A tryptophan set in a helix, with leucine and isoleucine side chains for company, marks the site on our target, a TIGR03792 family protein from Rhodobacterales. The binder is a nanobody, numbered sequentially rather than by an antibody scheme. All structures and outcomes here are computed predictions, and none is an experimental measurement.

Target: MVIEHLTVRVPLSLQAAYLANDAAIWTATLAAQPGFISKETWRDAATPEMLHLIIRWASRDQWKAVPRATLEATESAFAAALGQSIPIQSCTDLDVLTPVA

Starting nanobody: QVQLVESGGGSVQAGGSLRLSCAASGQTSSLKLMGWFRQAPGKEREGVAALLTQNGNTYYADSVKGRFTVSLDNAKNTVYLQMNSLKPEDTALYYCAAVTELYRYDWYLSNPDYWGQGTQVTVSA

At the outset, the nanobody's CDR3 loop makes most of the contacts, with Arg104 lying against the target's Trp26. Each mutant is built on, and compared with, the best design so far, which we call the reference.

## Mutant 1

What does Leu102→Tyr do in CDR3?

Result: Predicted affinity rises, and the change is kept. Like leucine, tyrosine packs against the target's Ile88 and hydrogen-bonds to it backbone to backbone. Elsewhere, the binder's Tyr108 gains contact with target Glu72. The ring may fit this surface better, though the unchanged contacts at 102 do not show why.

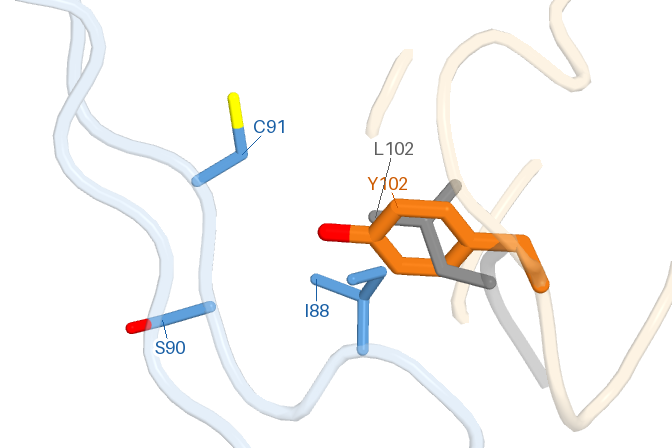
Leu102→Tyr near target Ile88, Ser90 and Cys91, with the old side chain gray, the new one orange and target residues blue. In every panel, a dashed line is a polar contact in that particular model; only those that persist from model to model count as bonds in the text.

## Mutant 2

What if we reverse a charge next door, with Glu101→Lys?

Result: The change is predicted to weaken binding. Glutamate rests against the target's Pro87, whereas the lysine mutant cannot be placed on the target with confidence. Glutamate has no salt bridge to lose here, so the contacts leave the cause open.

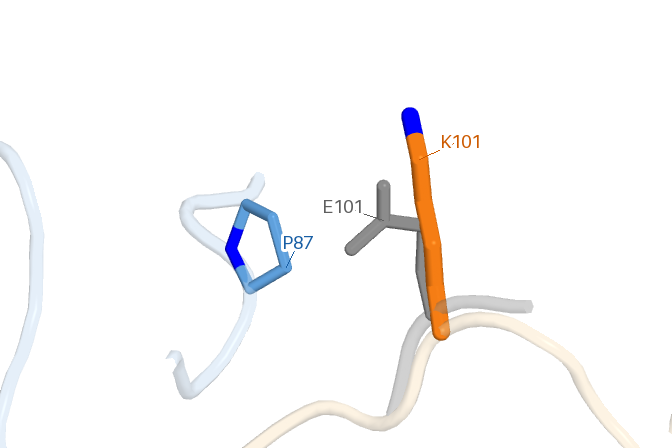
Glu101→Lys beside target Pro87.

## Mutant 3

And with no charge at all, as in Glu101→Met?

Result: Predicted affinity falls steeply, and again no reliable pose emerges. Methionine might seem a natural partner for the target's Pro87 ring. Since both a positive and a neutral replacement fare poorly, glutamate may supply something beyond packing, perhaps support for the loop's shape.

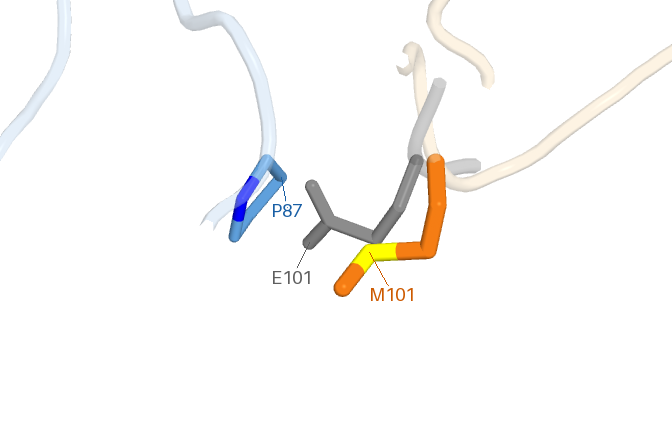
Glu101→Met beside target Pro87.

## Mutant 4

How does CDR2 respond to Asn55→Ile?

Result: Predicted binding is greatly reduced. The asparagine hydrogen-bonds to the backbone of target Cys91, while the mutant has no dependable placement. The bond need not be the explanation: isoleucine branches close to the main chain and may crowd the site or strain the loop.

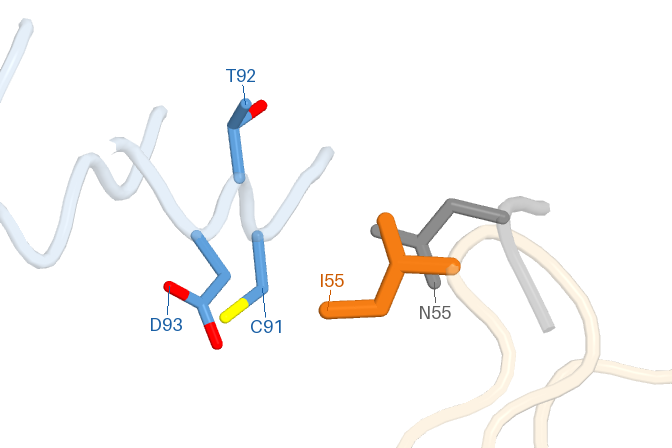
Asn55→Ile near target Cys91, Thr92 and Asp93.

## Mutant 5

What happens with Gln54→Trp + Tyr103→Lys, one change in CDR2 and one in CDR3?

Result: The pair is predicted to weaken binding severely, leaving the pose uncertain. In the reference, Gln54 touches target Ser90, and Tyr103 spreads across target Glu75, Ser85, Ile86 and Pro87. Tryptophan adds bulk and lysine removes a flat face, and either could be responsible.

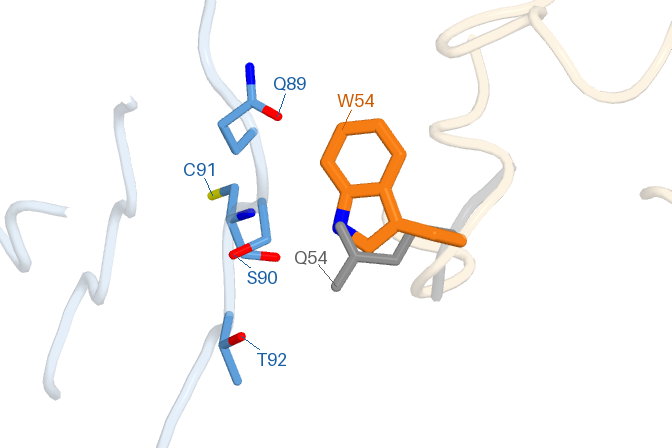
Gln54→Trp, laid onto the reference pose, near target Gln89, Ser90, Cys91 and Thr92.

## Mutant 6

What about Lys32→Ser + Tyr108→Trp, in CDR1 and CDR3?

Result: Predicted affinity falls, and the complex is not confidently modelled. Lys32 only grazes target Gln89, while Tyr108 packs against target Arg68 and Glu72 and hydrogen-bonds to the arginine. Tryptophan stays aromatic but lacks the hydroxyl; its effect cannot be separated from that of shortening residue 32.

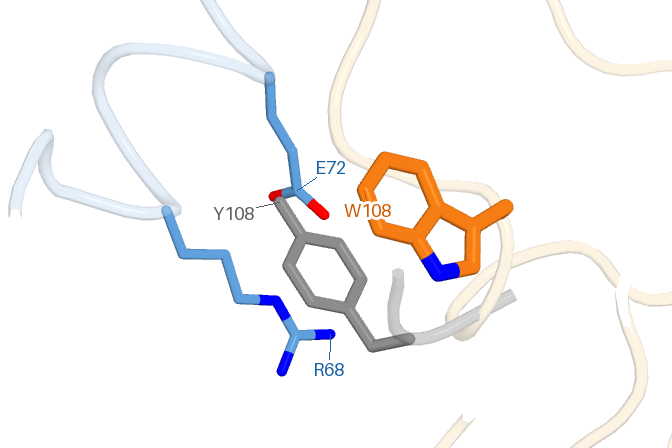
Tyr108→Trp, laid onto the reference pose, beside target Arg68 and Glu72.

## Mutant 7

How does an uncharged pair, Gln54→Phe + Tyr103→Leu, fare?

Result: Predicted binding is sharply reduced, with no trustworthy pose. Once more a ring replaces the glutamine beside target Ser90, and the tyrosine covering target Ser85 to Pro87 is removed. Leucine's hydrophobicity does not rescue the combination, but we still cannot say which position matters.

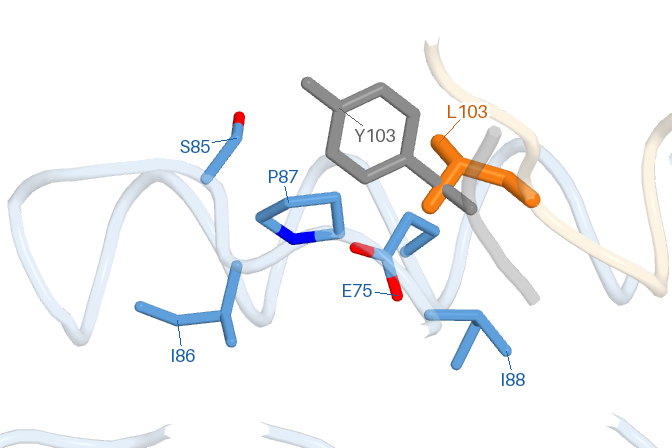
Tyr103→Leu, laid onto the reference pose, near target Glu75 and Ser85 to Ile88.

## Mutant 8

What does Tyr105→Thr do in the middle of CDR3?

Result: This is predicted to weaken binding, and the nanobody's placement becomes doubtful. Tyr105 packs against target Glu4, Trp26 and Leu71 and hydrogen-bonds to Glu4. Threonine also carries a hydroxyl, but probably has neither the reach nor the surface to stand in for the ring.

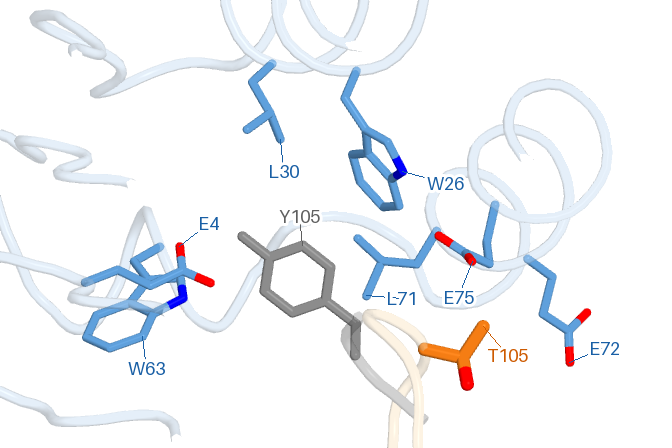
Tyr105→Thr near target Glu4, Trp26, Leu30 and Leu71.

## Mutant 9

Suppose we move the aromatic ring along by one, with Glu101→Trp + Tyr102→Leu?

Result: Predicted affinity drops a long way, and no convincing pose remains. The glutamate on target Pro87 and the tyrosine on target Ile88 are both gone. Mutant 1 already favors tyrosine over leucine, and other replacements of Glu101 fare poorly, so both changes may contribute.

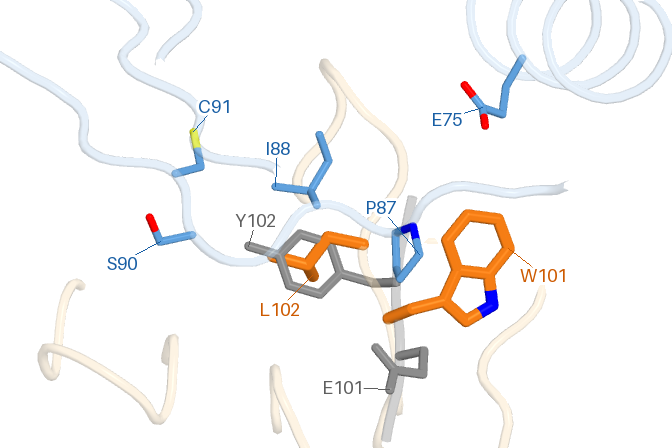
Glu101→Trp + Tyr102→Leu near target Glu75, Pro87 and Ile88.

## Mutant 10

What follows from two smaller CDR3 residues, Tyr103→Asn + Ser110→Gly?

Result: Predicted binding is much reduced, and the pose is unresolved. Ser110 has no persistent target contact in the reference, whereas Tyr103 covers target Glu75 and Ser85 to Pro87. Losing that ring is the common thread with mutants 5 and 7, although glycine could also loosen the loop.

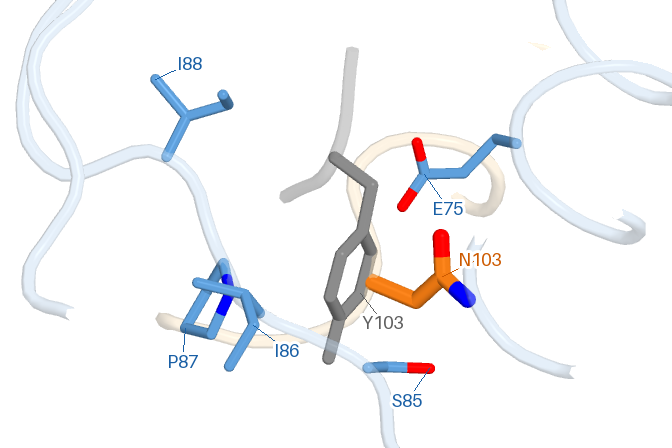
Tyr103→Asn, laid onto the reference pose, near target Glu75 and Ser85 to Ile88.

## Mutant 11

What if CDR2 gains an arginine and CDR3 loses one, through Tyr59→Arg + Arg104→Val?

Result: Predicted binding is improved, and both changes enter the reference. Arg104 had lain against target Leu6, Trp26 and Ile88, forming a salt bridge with Asp22 but sitting near the like charge of Lys39. Valine instead packs against target Leu71 and Glu75. The binder's Tyr105 leaves Leu71, reaches Leu6 and hydrogen-bonds to Asp22 and Lys39.

Tyrosine plausibly suits this pocket better, since its ring is largely nonpolar and its hydroxyl can partner both an acid and a base. Meanwhile, Arg59 touches target Lys64 despite their shared charge, where Tyr59 had no lasting contact. Neither change can claim the gain alone.

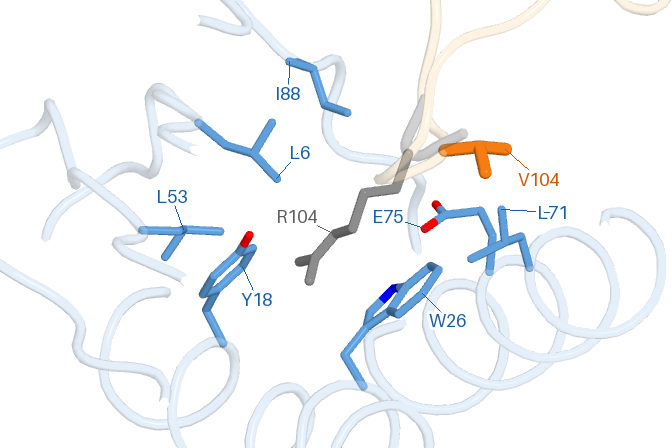
Tyr59→Arg + Arg104→Val, shown at position 104 with target Leu6, Trp26, Leu71, Glu75 and Ile88.

## Mutant 12

What comes of Leu33→Ala + Asp106→Asn, in CDR1 and CDR3?

Result: The pair is predicted to strengthen binding and is carried forward. Residue 33 has no sustained target contact in either form. Residue 106 stays against target Leu71, but trades a salt bridge with Lys64 for packing on Trp63 and a hydrogen bond to its backbone. An amide can donate that bond, which a carboxylate cannot.

In CDR2, Gln54 leaves target Ser90, while Asn57 bonds to the backbone of target Cys91, and Thr58 and Arg59 bond to target Lys64. Arg59's charge conflict with that lysine also disappears. These contacts may outweigh the salt bridge, though the alanine could help by resettling the loops.

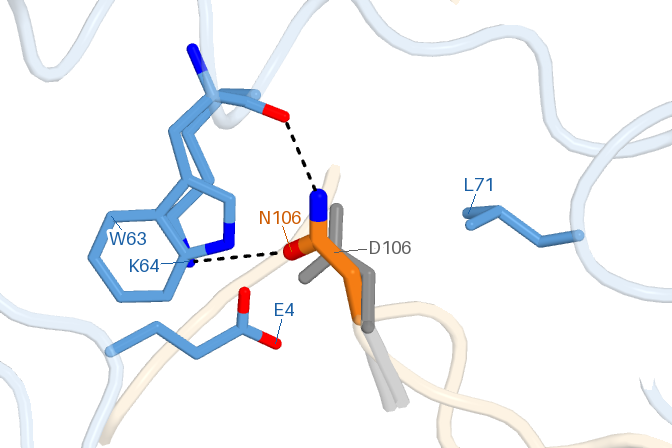
Leu33→Ala + Asp106→Asn, shown at position 106 with target Trp63, Lys64 and Leu71.

## Mutant 13

How about two conservative changes in CDR3, Tyr105→Phe + Ser110→Thr?

Result: Predicted affinity falls. Phenylalanine still packs against target Leu6, Trp26 and Leu30, but cannot bond to Asp22 and Lys39, and it trades Ile55 and Ile88 for Glu4, Trp63 and Leu71. Threonine touches target Glu72 without serine's hydrogen bond. CDR2 also loses its bonds to target Lys64, though Arg59 gains a salt bridge with target Asp93. The lost hydrogen bonds are a likely cause, and either change may be involved.

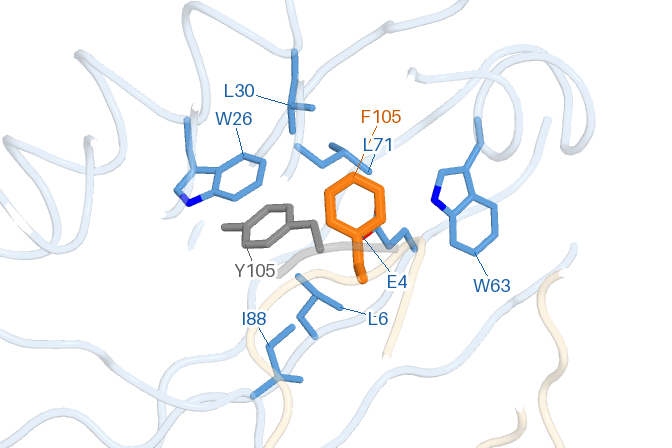
Tyr105→Phe + Ser110→Thr, shown at position 105 with target Leu6, Trp26, Leu30 and Trp63.

## Mutant 14

What does Lys32→Ala do by itself in CDR1?

Result: Predicted binding is reduced. Lysine merely brushes target Gln89, alanine makes no regular contact, and the binder's Gln54 returns to target Ser90. These small differences do not explain the loss, but they remind us that a peripheral residue can matter.

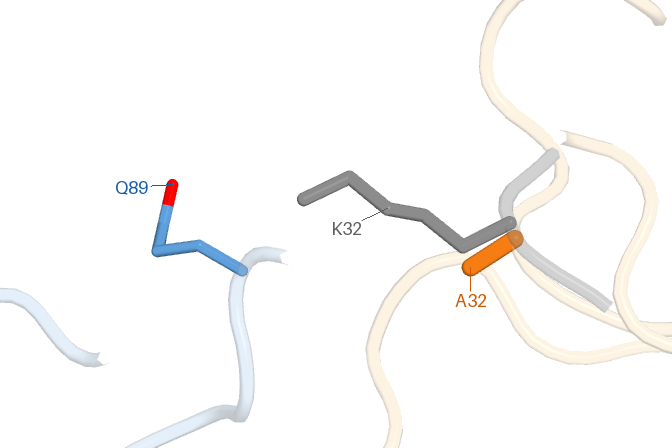
Lys32→Ala beside target Gln89.

## Mutant 15

What if two CDR3 rings become aliphatic, with Tyr105→Ile + Tyr108→Leu?

Result: The changes are predicted to weaken binding greatly. Isoleucine reaches only target Leu6 and Cys91, giving up Trp26 and the bonds to Asp22 and Lys39. Leu108 loses the tyrosine's faint contacts with target Lys64 and Cys91, and Arg59 loses its bonds to the target backbone. The underfilled pocket is the likelier culprit, although this pair does not isolate it.

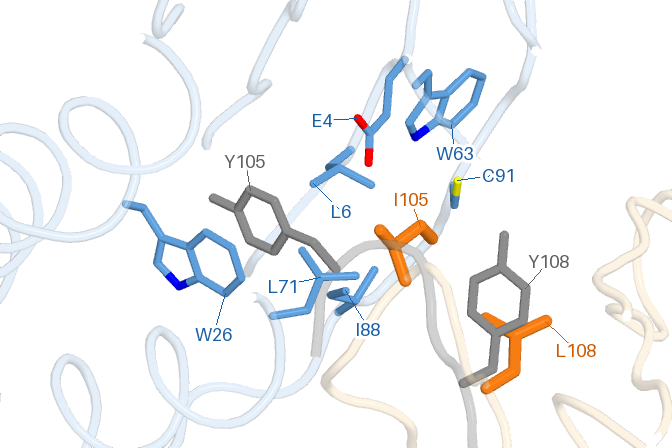
Tyr105→Ile + Tyr108→Leu near target Leu6, Trp26, Ile88 and Cys91.

## Mutant 16

What happens when a CDR2 side chain is removed altogether, in Asn55→Gly?

Result: Predicted affinity rises, making this the reference. Glycine gives up the hydrogen bond to the backbone of target Cys91, and Arg59 stops packing on target Lys64, but Trp107 gains a bond to target Glu72. Taken with the isoleucine mutant, this suggests that position 55 benefits more from room or backbone freedom than from a contact of its own.

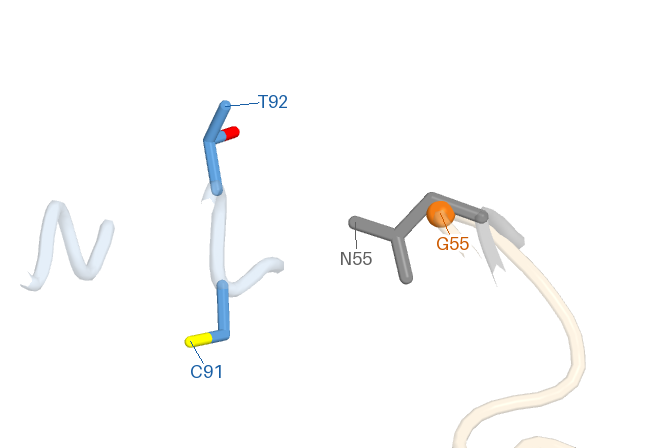
Asn55→Gly near target Cys91 and Thr92.

## Mutant 17

With the surroundings now altered, what does the reversion Tyr102→Leu do?

Result: Predicted binding is reduced. Leucine keeps the backbone-to-backbone bond with target Ile88, but loses the packing there and the bond that tyrosine now makes to the backbone of target Cys91. A new bond from the binder's Gly47 to target Arg68 evidently does not compensate. Tyrosine is thus preferred in both settings, perhaps for its longer reach.

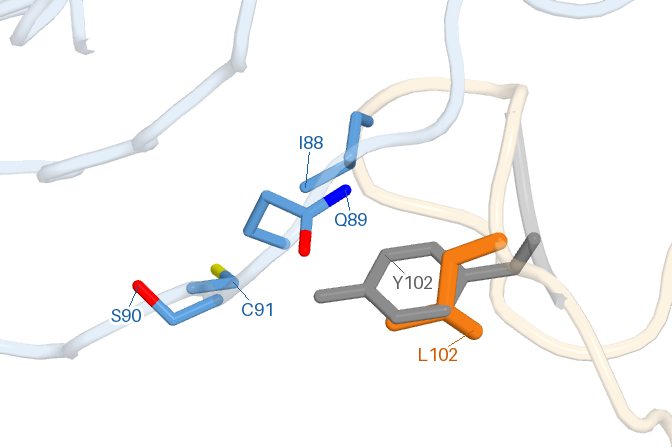
Tyr102→Leu along target Ile88, Gln89, Ser90 and Cys91.

## Mutant 18

What does an acid do in CDR3, with Tyr105→Asp?

Result: Predicted affinity falls drastically, and no credible pose is found. Tyrosine packs among target Leu6, Trp26, Leu30, Ile55 and Ile88 while bonding to Asp22 and Lys39. Aspartate would put a short, charged group into mostly nonpolar surroundings, probably leaving them unfilled.

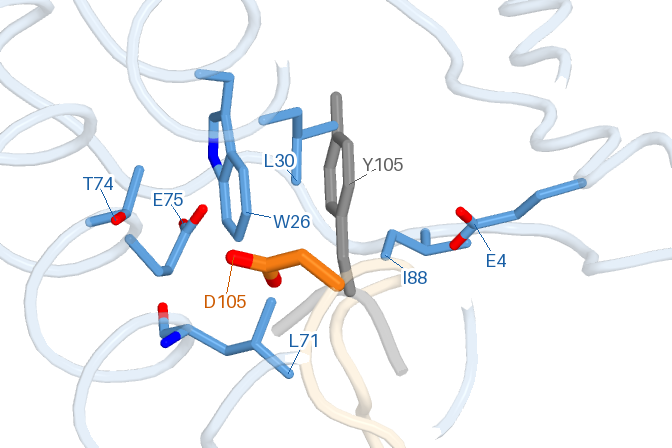
Tyr105→Asp, laid onto the reference pose, near target Trp26, Leu30 and Ile88.

## Mutant 19

What difference does one more methylene make, in Asn106→Gln?

Result: The change is predicted to weaken binding. Glutamine keeps the packing and backbone bond with target Trp63, but touches Leu71 instead of Lys64, and the binder's Trp107 loses its bond to target Glu72. The longer side chain may nudge its neighbor out of position.

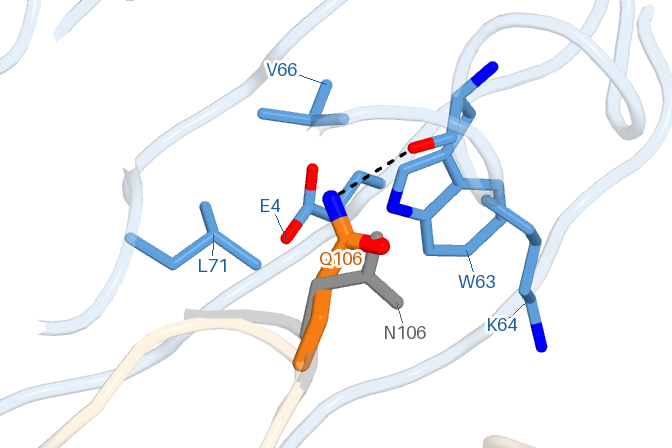
Asn106→Gln near target Trp63, Lys64 and Leu71.

## What the target wants

The best design overall is mutant 16, carrying Leu33→Ala + Asn55→Gly + Tyr59→Arg + Leu102→Tyr + Arg104→Val + Asp106→Asn. Its interface is confidently modelled, and its predicted binding is far stronger than that of the starting nanobody.

Final nanobody: QVQLVESGGGSVQAGGSLRLSCAASGQTSSLKAMGWFRQAPGKEREGVAALLTQGGNTRYADSVKGRFTVSLDNAKNTVYLQMNSLKPEDTALYYCAAVTEYYVYNWYLSNPDYWGQGTQVTVSA

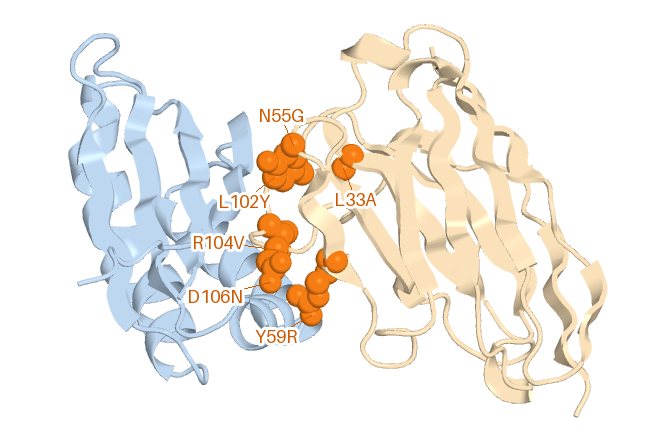
The final complex, with the target pale blue, the binder pale orange and side chains that differ from the start as orange spheres.

The predictions favor a tyrosine at binder position 105, its ring in the target's Trp26 pocket and its hydroxyl meeting Asp22 and Lys39. They favor Tyr102 along the target's Ile88 to Cys91 strand and Glu101 against Pro87. Tyr103 over target Ser85 to Pro87 also looks important, although it is only ever replaced in paired changes.

Against the target's helices, the favored design places a compact, nonpolar Val104 by Leu71, a short amide, Asn106, by Trp63, and Trp107 and Ser110 by Glu72. In CDR2, residues 57 to 59 hydrogen-bond to target Cys91, Lys64 and Val66, largely through the target's backbone, and glycine is preferred at 55.

The predictions argue against small, aliphatic or charged residues at 105, isoleucine at 55, a longer amide at 106, and discarding Glu101 or Lys32 because their contacts look modest. Overall, they favor well-placed rings and hydrogen bonds, even where these come at the cost of a salt bridge.